# Side-chain changes in a minibinder against a Uma2 family endonuclease

A lysine projects from a helix of the target, a Uma2 family endonuclease from Bacteroidota, at a site that continues across neighbouring strands and loops. All structures and binding effects described here are computed predictions, not measurements.

Target sequence: MQLSDLDINKTYTYADYLKWAFDERLELIKGKIFKMSPAPGSIHQRISLRLSRWFGNYLEGKRCEAFSAPFDVRLPRLSGNDKEVITVVQPDICVICDHLKIDDKGCLGAPDIVVEILSPGNNKKELQNKFEVYEEAGVLEYWIIHPLEKTFMKYTLTDGLFQPSRLLTIGDKVTTPVLPEFILDLEELFAEKI

Starting binder sequence: DPLDEIEAGLPAQFSFDDPDDRAQFLRILYMAAFQLGHARRNPRHLEALLILLQNAHDYVQAHGGEEDRENFEALARRMLELAQ

Predicted starting complex, target first:
Amino acid sequence: MQLSDLDINKTYTYADYLKWAFDERLELIKGKIFKMSPAPGSIHQRISLRLSRWFGNYLEGKRCEAFSAPFDVRLPRLSGNDKEVITVVQPDICVICDHLKIDDKGCLGAPDIVVEILSPGNNKKELQNKFEVYEEAGVLEYWIIHPLEKTFMKYTLTDGLFQPSRLLTIGDKVTTPVLPEFILDLEELFAEKI
Amino acid sequence: DPLDEIEAGLPAQFSFDDPDDRAQFLRILYMAAFQLGHARRNPRHLEALLILLQNAHDYVQAHGGEEDRENFEALARRMLELAQ
Repeated sequence: MQLSDLDINKTYTYADYLKWAFDERLELIKGKIFKMSPAPGSIHQRISLRLSRWFGNYLEGKRCEAFSAPFDVRLPRLSGNDKEVITVVQPDICVICDHLKIDDKGCLGAPDIVVEILSPGNNKKELQNKFEVYEEAGVLEYWIIHPLEKTFMKYTLTDGLFQPSRLLTIGDKVTTPVLPEFILDLEELFAEKI
Repeated sequence: DPLDEIEAGLPAQFSFDDPDDRAQFLRILYMAAFQLGHARRNPRHLEALLILLQNAHDYVQAHGGEEDRENFEALARRMLELAQ
């Protein structure tokens, strides 16, 4: 079975997703299939590895854990039953402070922080889809990093709705109440070589 | 639909010299348009719209041309009128 054999108008579940053995990496968003972006280049990977390492160092001996893609995050609406879960995403990095959400399949429920490191060419549909599912699921902070533009923005969940930060760049530092005393220096994040 | 017209017209209104800067600016505007579509349901969407418009303003001031800045000012006025 190839990806092109699937009915794009049908709503699929995580149970369906588990049966698939396609060459393509896929996400399910509200039951609809989305192909993941092409494999990231060196700039994306450099940023991803740095941030993952800095989370790892900070989290040593602390309650929260960080995970990097590939890592399935299931965002249920009604129940965590595989036949009822219709949103499965693979964020570049996530931070999870509730260990009850972590199982051998990945994460069931909203991580506390989700980080997406976005390639050029991301469009309206991708931005809006991810915003919607992370907000609805209760992700506390949704971090958006654009490597080529060297910008950072985040959405913070306040009374059930995401509120954007201002757009940050080199010269700025990022903090979060989720990770007290953690400081992300954007000059270090975006540096080509140290 | 006025919102659909705004979204469809965004690519043609902004030229920018650097295509990466243009893409980033458009991403901000697409999310501003998203917030505009929900603003009448919950005033927190208006707050988000205003922050995103400020982000777009700062970005077009730093990276856009004079025509891009003029077109953004007209667009922002129209979005705020529709949000009322």

The binder is a helical protein of 84 residues, and every residue numbered above 100 belongs to the target. Each design is made from and compared with the current lead, initially the starting binder.

## The helical lysine and the strand face

With E7Q+Y59H in place, predicted binding is far weaker than for the current lead. On helix 1, the salt bridge from E7 to target K124 becomes a hydrogen bond from neutral glutamine. On helix 3, histidine only grazes L167, against which Y59 rests. Either loss could contribute.

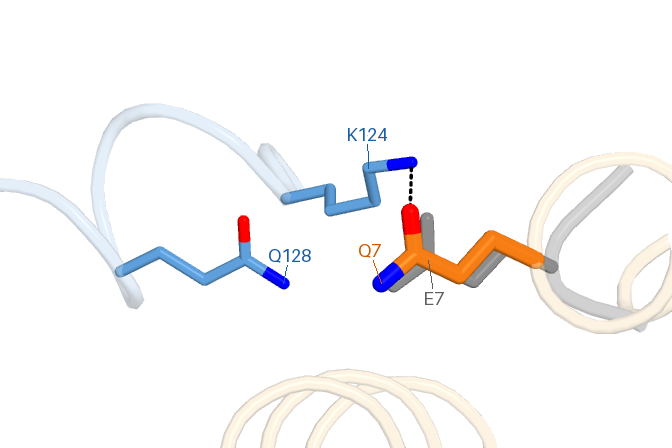
E7Q is shown with target K124 and Q128, with the old side chain in gray, the new one in orange and target residues in blue. Each close-up shows one of several predicted models, with close polar atoms joined by dashes; only those that persist from model to model count as bonds in the text.

If the binder takes on E7I, its engagement with the target will likely be severely impaired. Isoleucine hardly reaches K124, and binder M31 loses contact with Q128. This single change suggests that the charge pair matters and that a hydrophobic side chain cannot replace it.

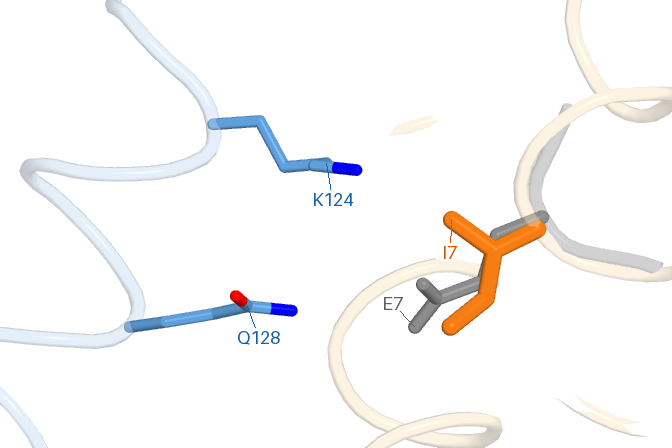
E7I is shown with target K124 and Q128.

Engineered into the current lead, A48Q is predicted to loosen binding greatly. Both alanine and glutamine at this helix 3 position lie against P164, but binder R44 loses its contacts with T158, D159 and Q163. The larger side chain may disturb the seating of the helix.

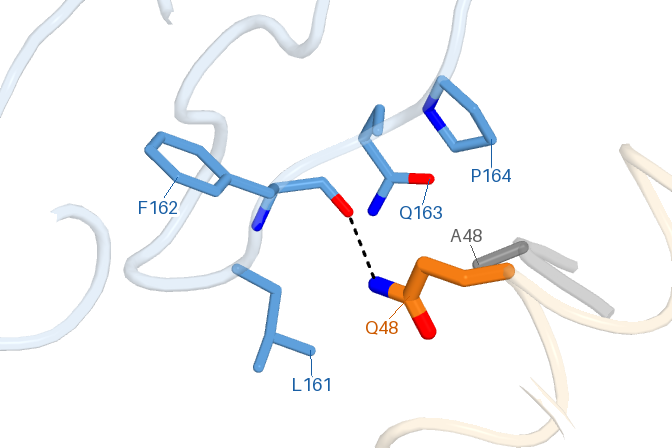
A48Q is shown with target L161, F162, Q163 and P164.

With M31L+R44S in place, modelled binding is weaker. On helix 2, leucine meets M153 instead of methionine's partners L127, Q128 and F131. On helix 3, serine keeps L161 but lacks arginine's salt bridge to D159 and the backbone hydrogen bond with Q163. The two effects cannot be separated.

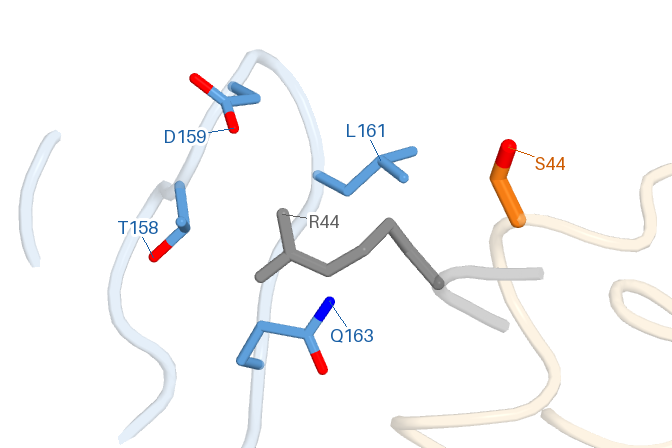
R44S is shown with target T158, D159, L161 and Q163.

If the binder takes on D20L+N55Q, its engagement will likely be preserved. Leucine on helix 2 removes a negative charge close to E149, while glutamine on helix 3 retains the hydrogen bonds to the backbone of S165 and L167. The pose shifts and binder Q24 exchanges partners, with no net benefit. The starting binder remains the lead.

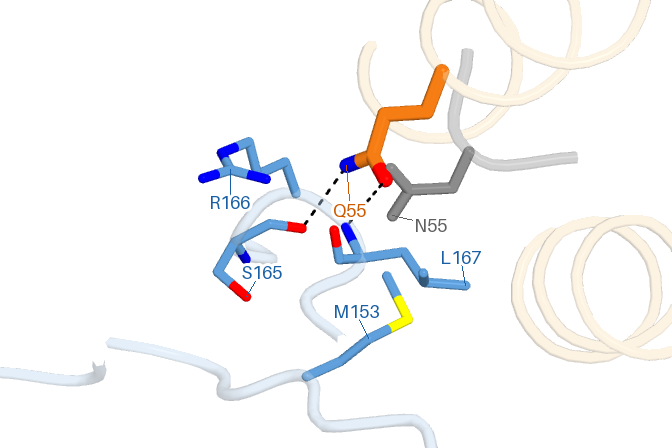
N55Q is shown with target M153, S165, R166 and L167.

## The central strands and their flanks

Introduced into the current lead, S15V+M31E is predicted to tighten binding, and both changes are carried forward. Loop position 15 has no lasting target contact before or after. Residue 31 leaves L127, Q128 and F131 to lie against M153 and hydrogen-bond to Y155, whose hydroxyl suits a carboxylate. The pose shifts, pairing binder D4 with K124 and separating D20 from E149, so the gain may reflect the whole rearrangement.

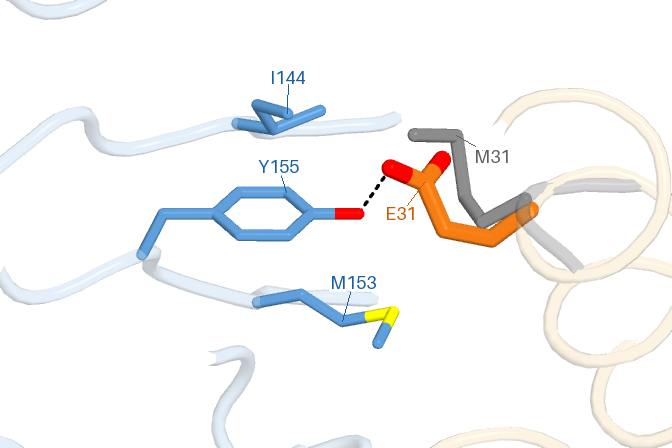
M31E is shown with target I144, M153 and Y155, with the old binder laid onto the new pose.

With E31I+H38N in place, computed binding is far weaker than for the new lead. Isoleucine touches M153 and L167 but cannot hydrogen-bond to Y155. Further along helix 2, asparagine keeps F131 while giving up histidine's contact with Q128 and hydrogen bond to E132. Losing both polar links plausibly outweighs new hydrogen bonds from binder R41 and R44.

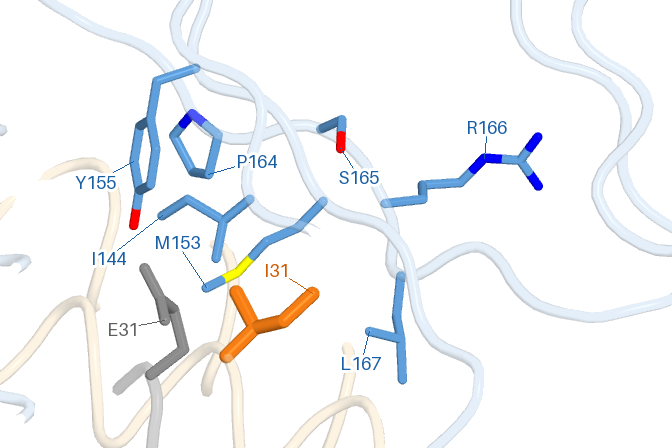
E31I is shown with target residues including M153, Y155 and L167.

If the binder takes on E7L, its engagement will likely be greatly impaired. Leucine merely brushes K124, the salt bridge disappears, and helix 2 loses contacts with T151, Y155 and Q128. Although D4 also pairs with this lysine in the lead, it apparently cannot stand in for E7.

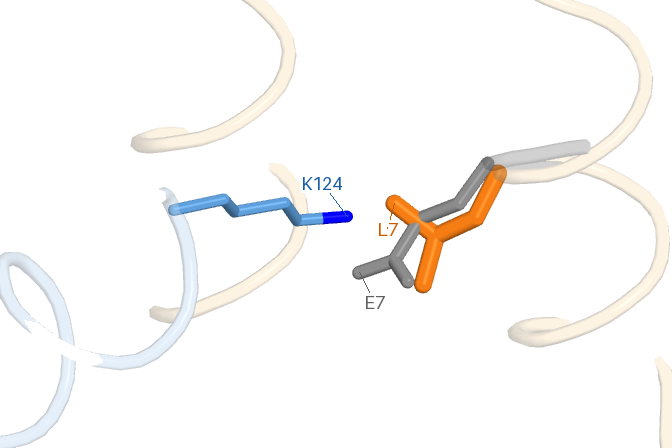
E7L is shown with target K124, with the old binder laid onto the new pose.

Built into helix 2, A23Y+Q24V is expected to loosen binding sharply. Alanine hardly touches E149, whereas tyrosine reaches S119, P120 and H146. Valine meets H146 and E149 but lacks glutamine's hydrogen bonds to T169 and the E149 backbone. The pose shifts, returning D20 to the like charge of E149 and parting D4 from K124. Added bulk, lost hydrogen bonds or both could be responsible.

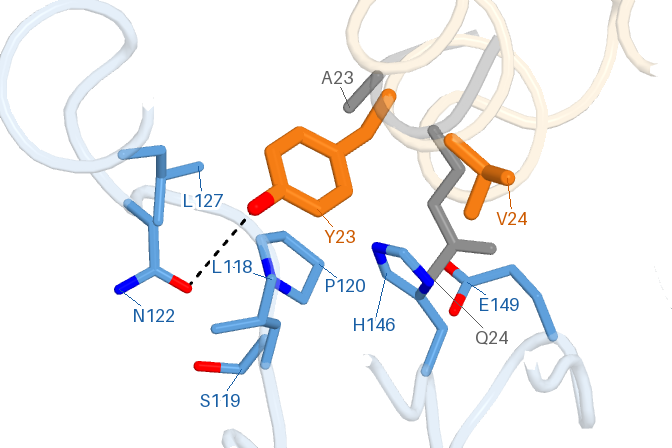
A23Y+Q24V is shown with target S119, P120, H146 and E149, with the old binder laid onto the new pose.

With Q35Y+I51L in place, predicted binding is far weaker. Tyrosine on helix 2 still rests against F131 and Y155, but hydrogen-bonds to the F162 backbone instead of Y155. Leucine on helix 3 retains P164, while binder E47 loses Q163. These modest differences do not readily explain so large a decline.

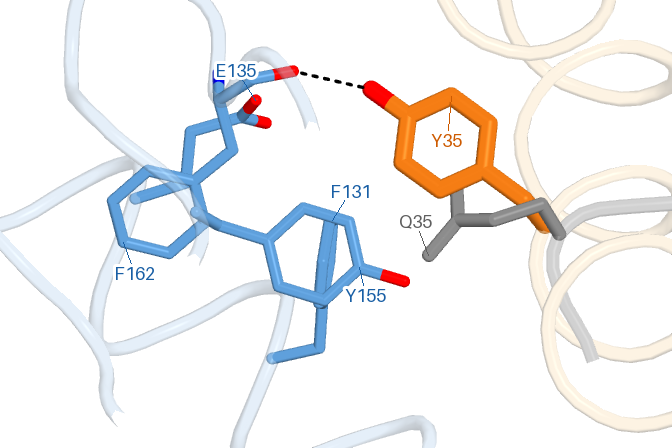
Q35Y is shown with target F131, E135, Y155 and F162.

If the binder takes on E31D+L52M, its engagement will likely be maintained, and the lead stays as it is. The shorter aspartate only skims M153 and Y155 and loses the hydrogen bond. Methionine on helix 3 keeps leucine's contact with P164 and adds M153, which may compensate.

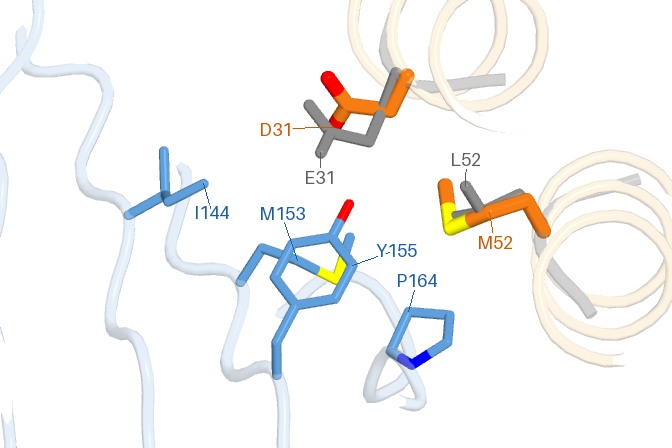
E31D+L52M is shown with target I144, M153, Y155 and P164.

## The E149 loop and the target's helical face

Engineered into the current lead, L3E+D20L tightens modelled binding, and this design becomes the lead. Position 3 on helix 1 makes no persistent target contact in either form. D20 has none in this pose either, but leucine settles against E149. Added packing and less negative charge near that glutamate may help, although a longer-range effect of E3 cannot be excluded.

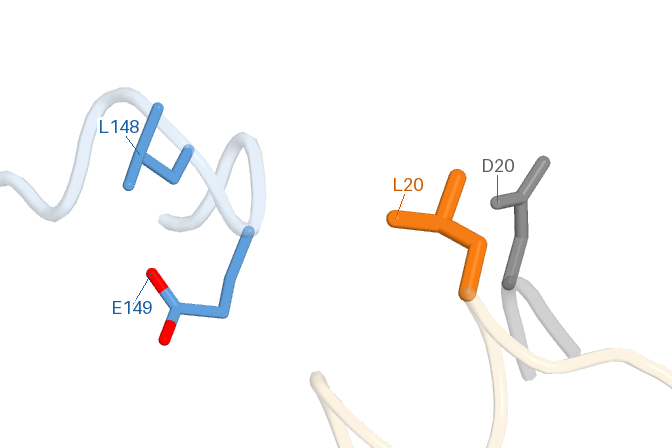
D20L is shown with target L148 and E149.

With E7R+Q24V in place, computed binding is far weaker than for the current lead. Arginine shares the charge of K124 and loses contact with it, while binder D1 and E3 pair with the lysine instead. Valine touches L167 and T169 without glutamine's hydrogen bonds, and L20 leaves E149. The substitute salt bridges appear insufficient to offset these losses.

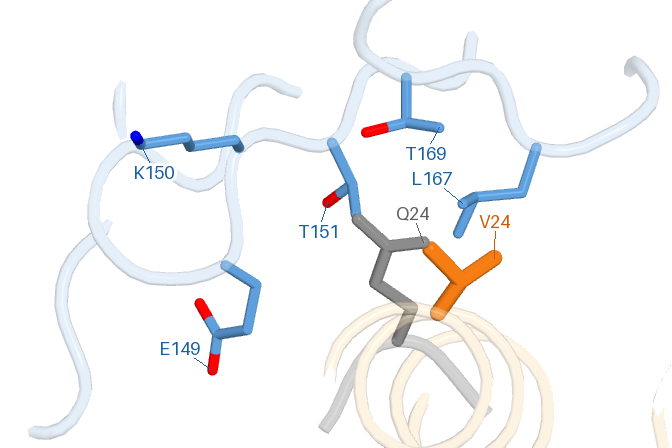
Q24V is shown with target E149, T151, L167 and T169.

If the binder takes on L20H+R27L, its engagement will likely be impaired. Histidine does not hold leucine's contact with E149. At position 27, also on helix 2, leucine lies against H146, E149 and T151 but forfeits arginine's hydrogen bond to H146 and salt bridge to E149. This design cannot apportion the loss between the changes.

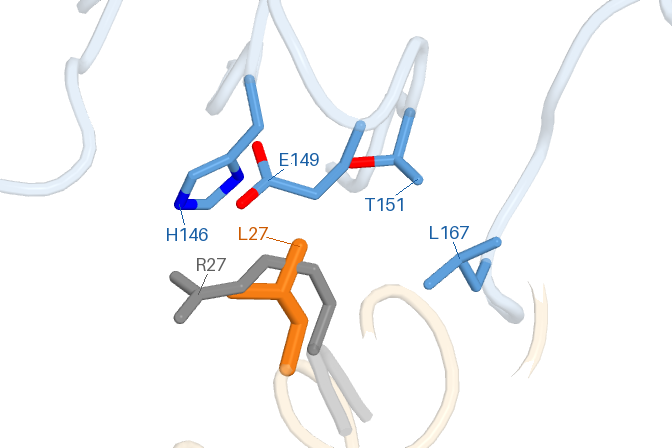
R27L is shown with target H146, E149, T151 and L167.

Introduced into helix 3, H45N is predicted to preserve binding and is not carried forward. Histidine only grazes E135 and L161, and asparagine just reaches L161, so there is probably little interaction to lose.

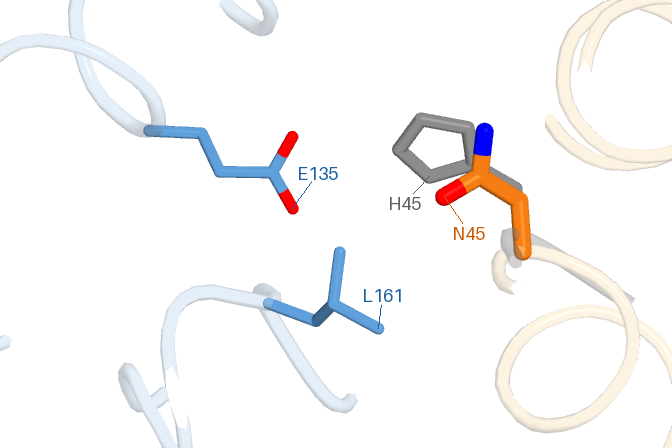
H45N is shown with target E135 and L161.

With E7D+R27V in place, predicted binding is about the same, and the lead is unchanged. Aspartate maintains the salt bridge to K124, suggesting that charge matters more than length at position 7. Valine gives up arginine's polar bonds but contacts H146, E149 and L167. Those bonds therefore seem dispensable, at least in this combination.

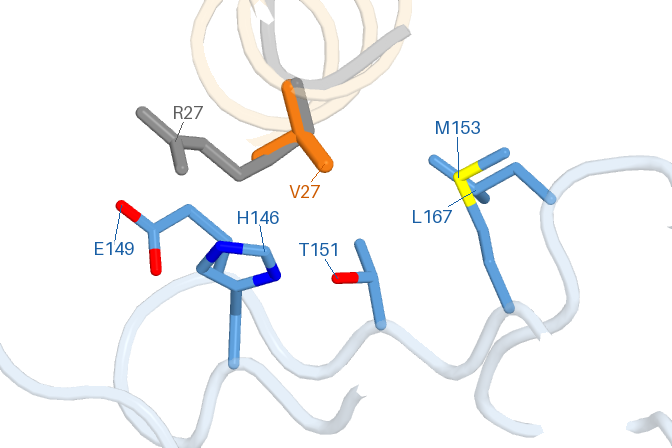
R27V is shown with target H146, E149, T151 and L167.

If the binder takes on H38R, its engagement will likely be enhanced, and the change joins the lead. Arginine retains the contact with F131 and replaces histidine's hydrogen bond to E132 with salt bridges to E132 and E135. A long, positive side chain appears well matched to these glutamates, a helical turn apart, even though binder Q35 loses its hydrogen bond to Y155.

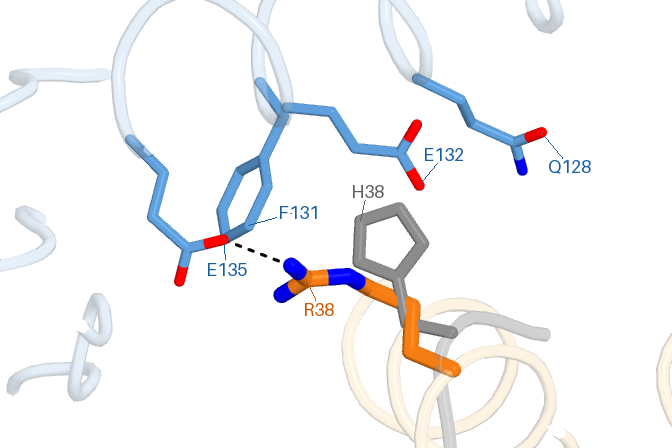
H38R is shown with target Q128, F131, E132 and E135.

Engineered into the current lead, A23H is expected to leave binding about the same and is not retained. Like alanine, histidine at this helix 2 position scarcely touches E149, so its ring seems to add nothing to the interface.

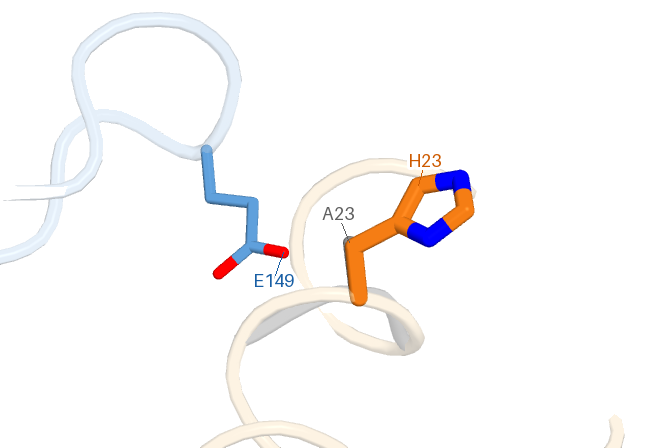
A23H is shown with target E149.

## The interface as a whole

The best design overall carries L3E+S15V+D20L+M31E+H38R. It is predicted to bind far better than the starting binder, and its interface is modelled with confidence.

Final binder sequence: DPEDEIEAGLPAQFVFDDPLDRAQFLRILYEAAFQLGRARRNPRHLEALLILLQNAHDYVQAHGGEEDRENFEALARRMLELAQ

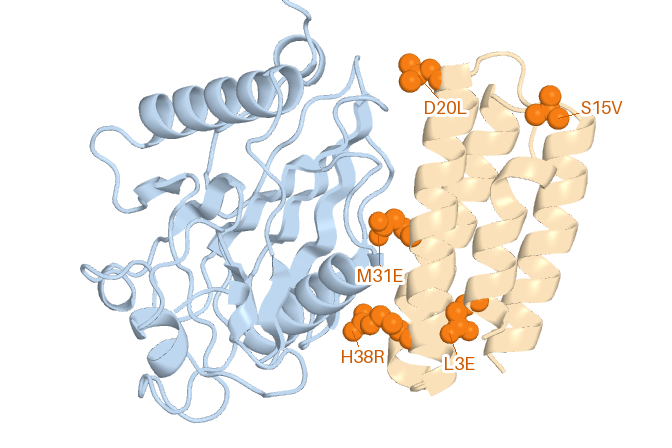
The whole final complex is shown with the target in pale blue, the binder in pale orange and side chains that differ from the start as orange spheres.

The predictions favor complementary charges along the target's helical face: an acid at binder position 7 for K124, and arginine at 38 for E132 and E135. Single changes support both preferences. In the final model, D4 and R41 add salt bridges to the same face, and F34 lies against Q128 and F131.

Across the strands and loops, the evidence comes mostly from paired changes and is less certain. It favors leucine at 20 beside E149, glutamine at 24 to hydrogen-bond with T169 and the E149 backbone, and glutamate at 31 to reach Y155, although aspartate is tolerated there alongside L52M. On helix 3, the hydrophobic I51 and L52 cover P164, and an amide at 55 meets the S165 backbone.

The predictions disfavor neutral or positive residues at 7 and glutamine in place of the small alanine at 48. Designs containing Q24V, E31I+H38N or Q35Y+I51L also fare poorly, whereas histidine at 23, asparagine at 45 and, alongside E7D, valine at 27 are accommodated without predicted gain.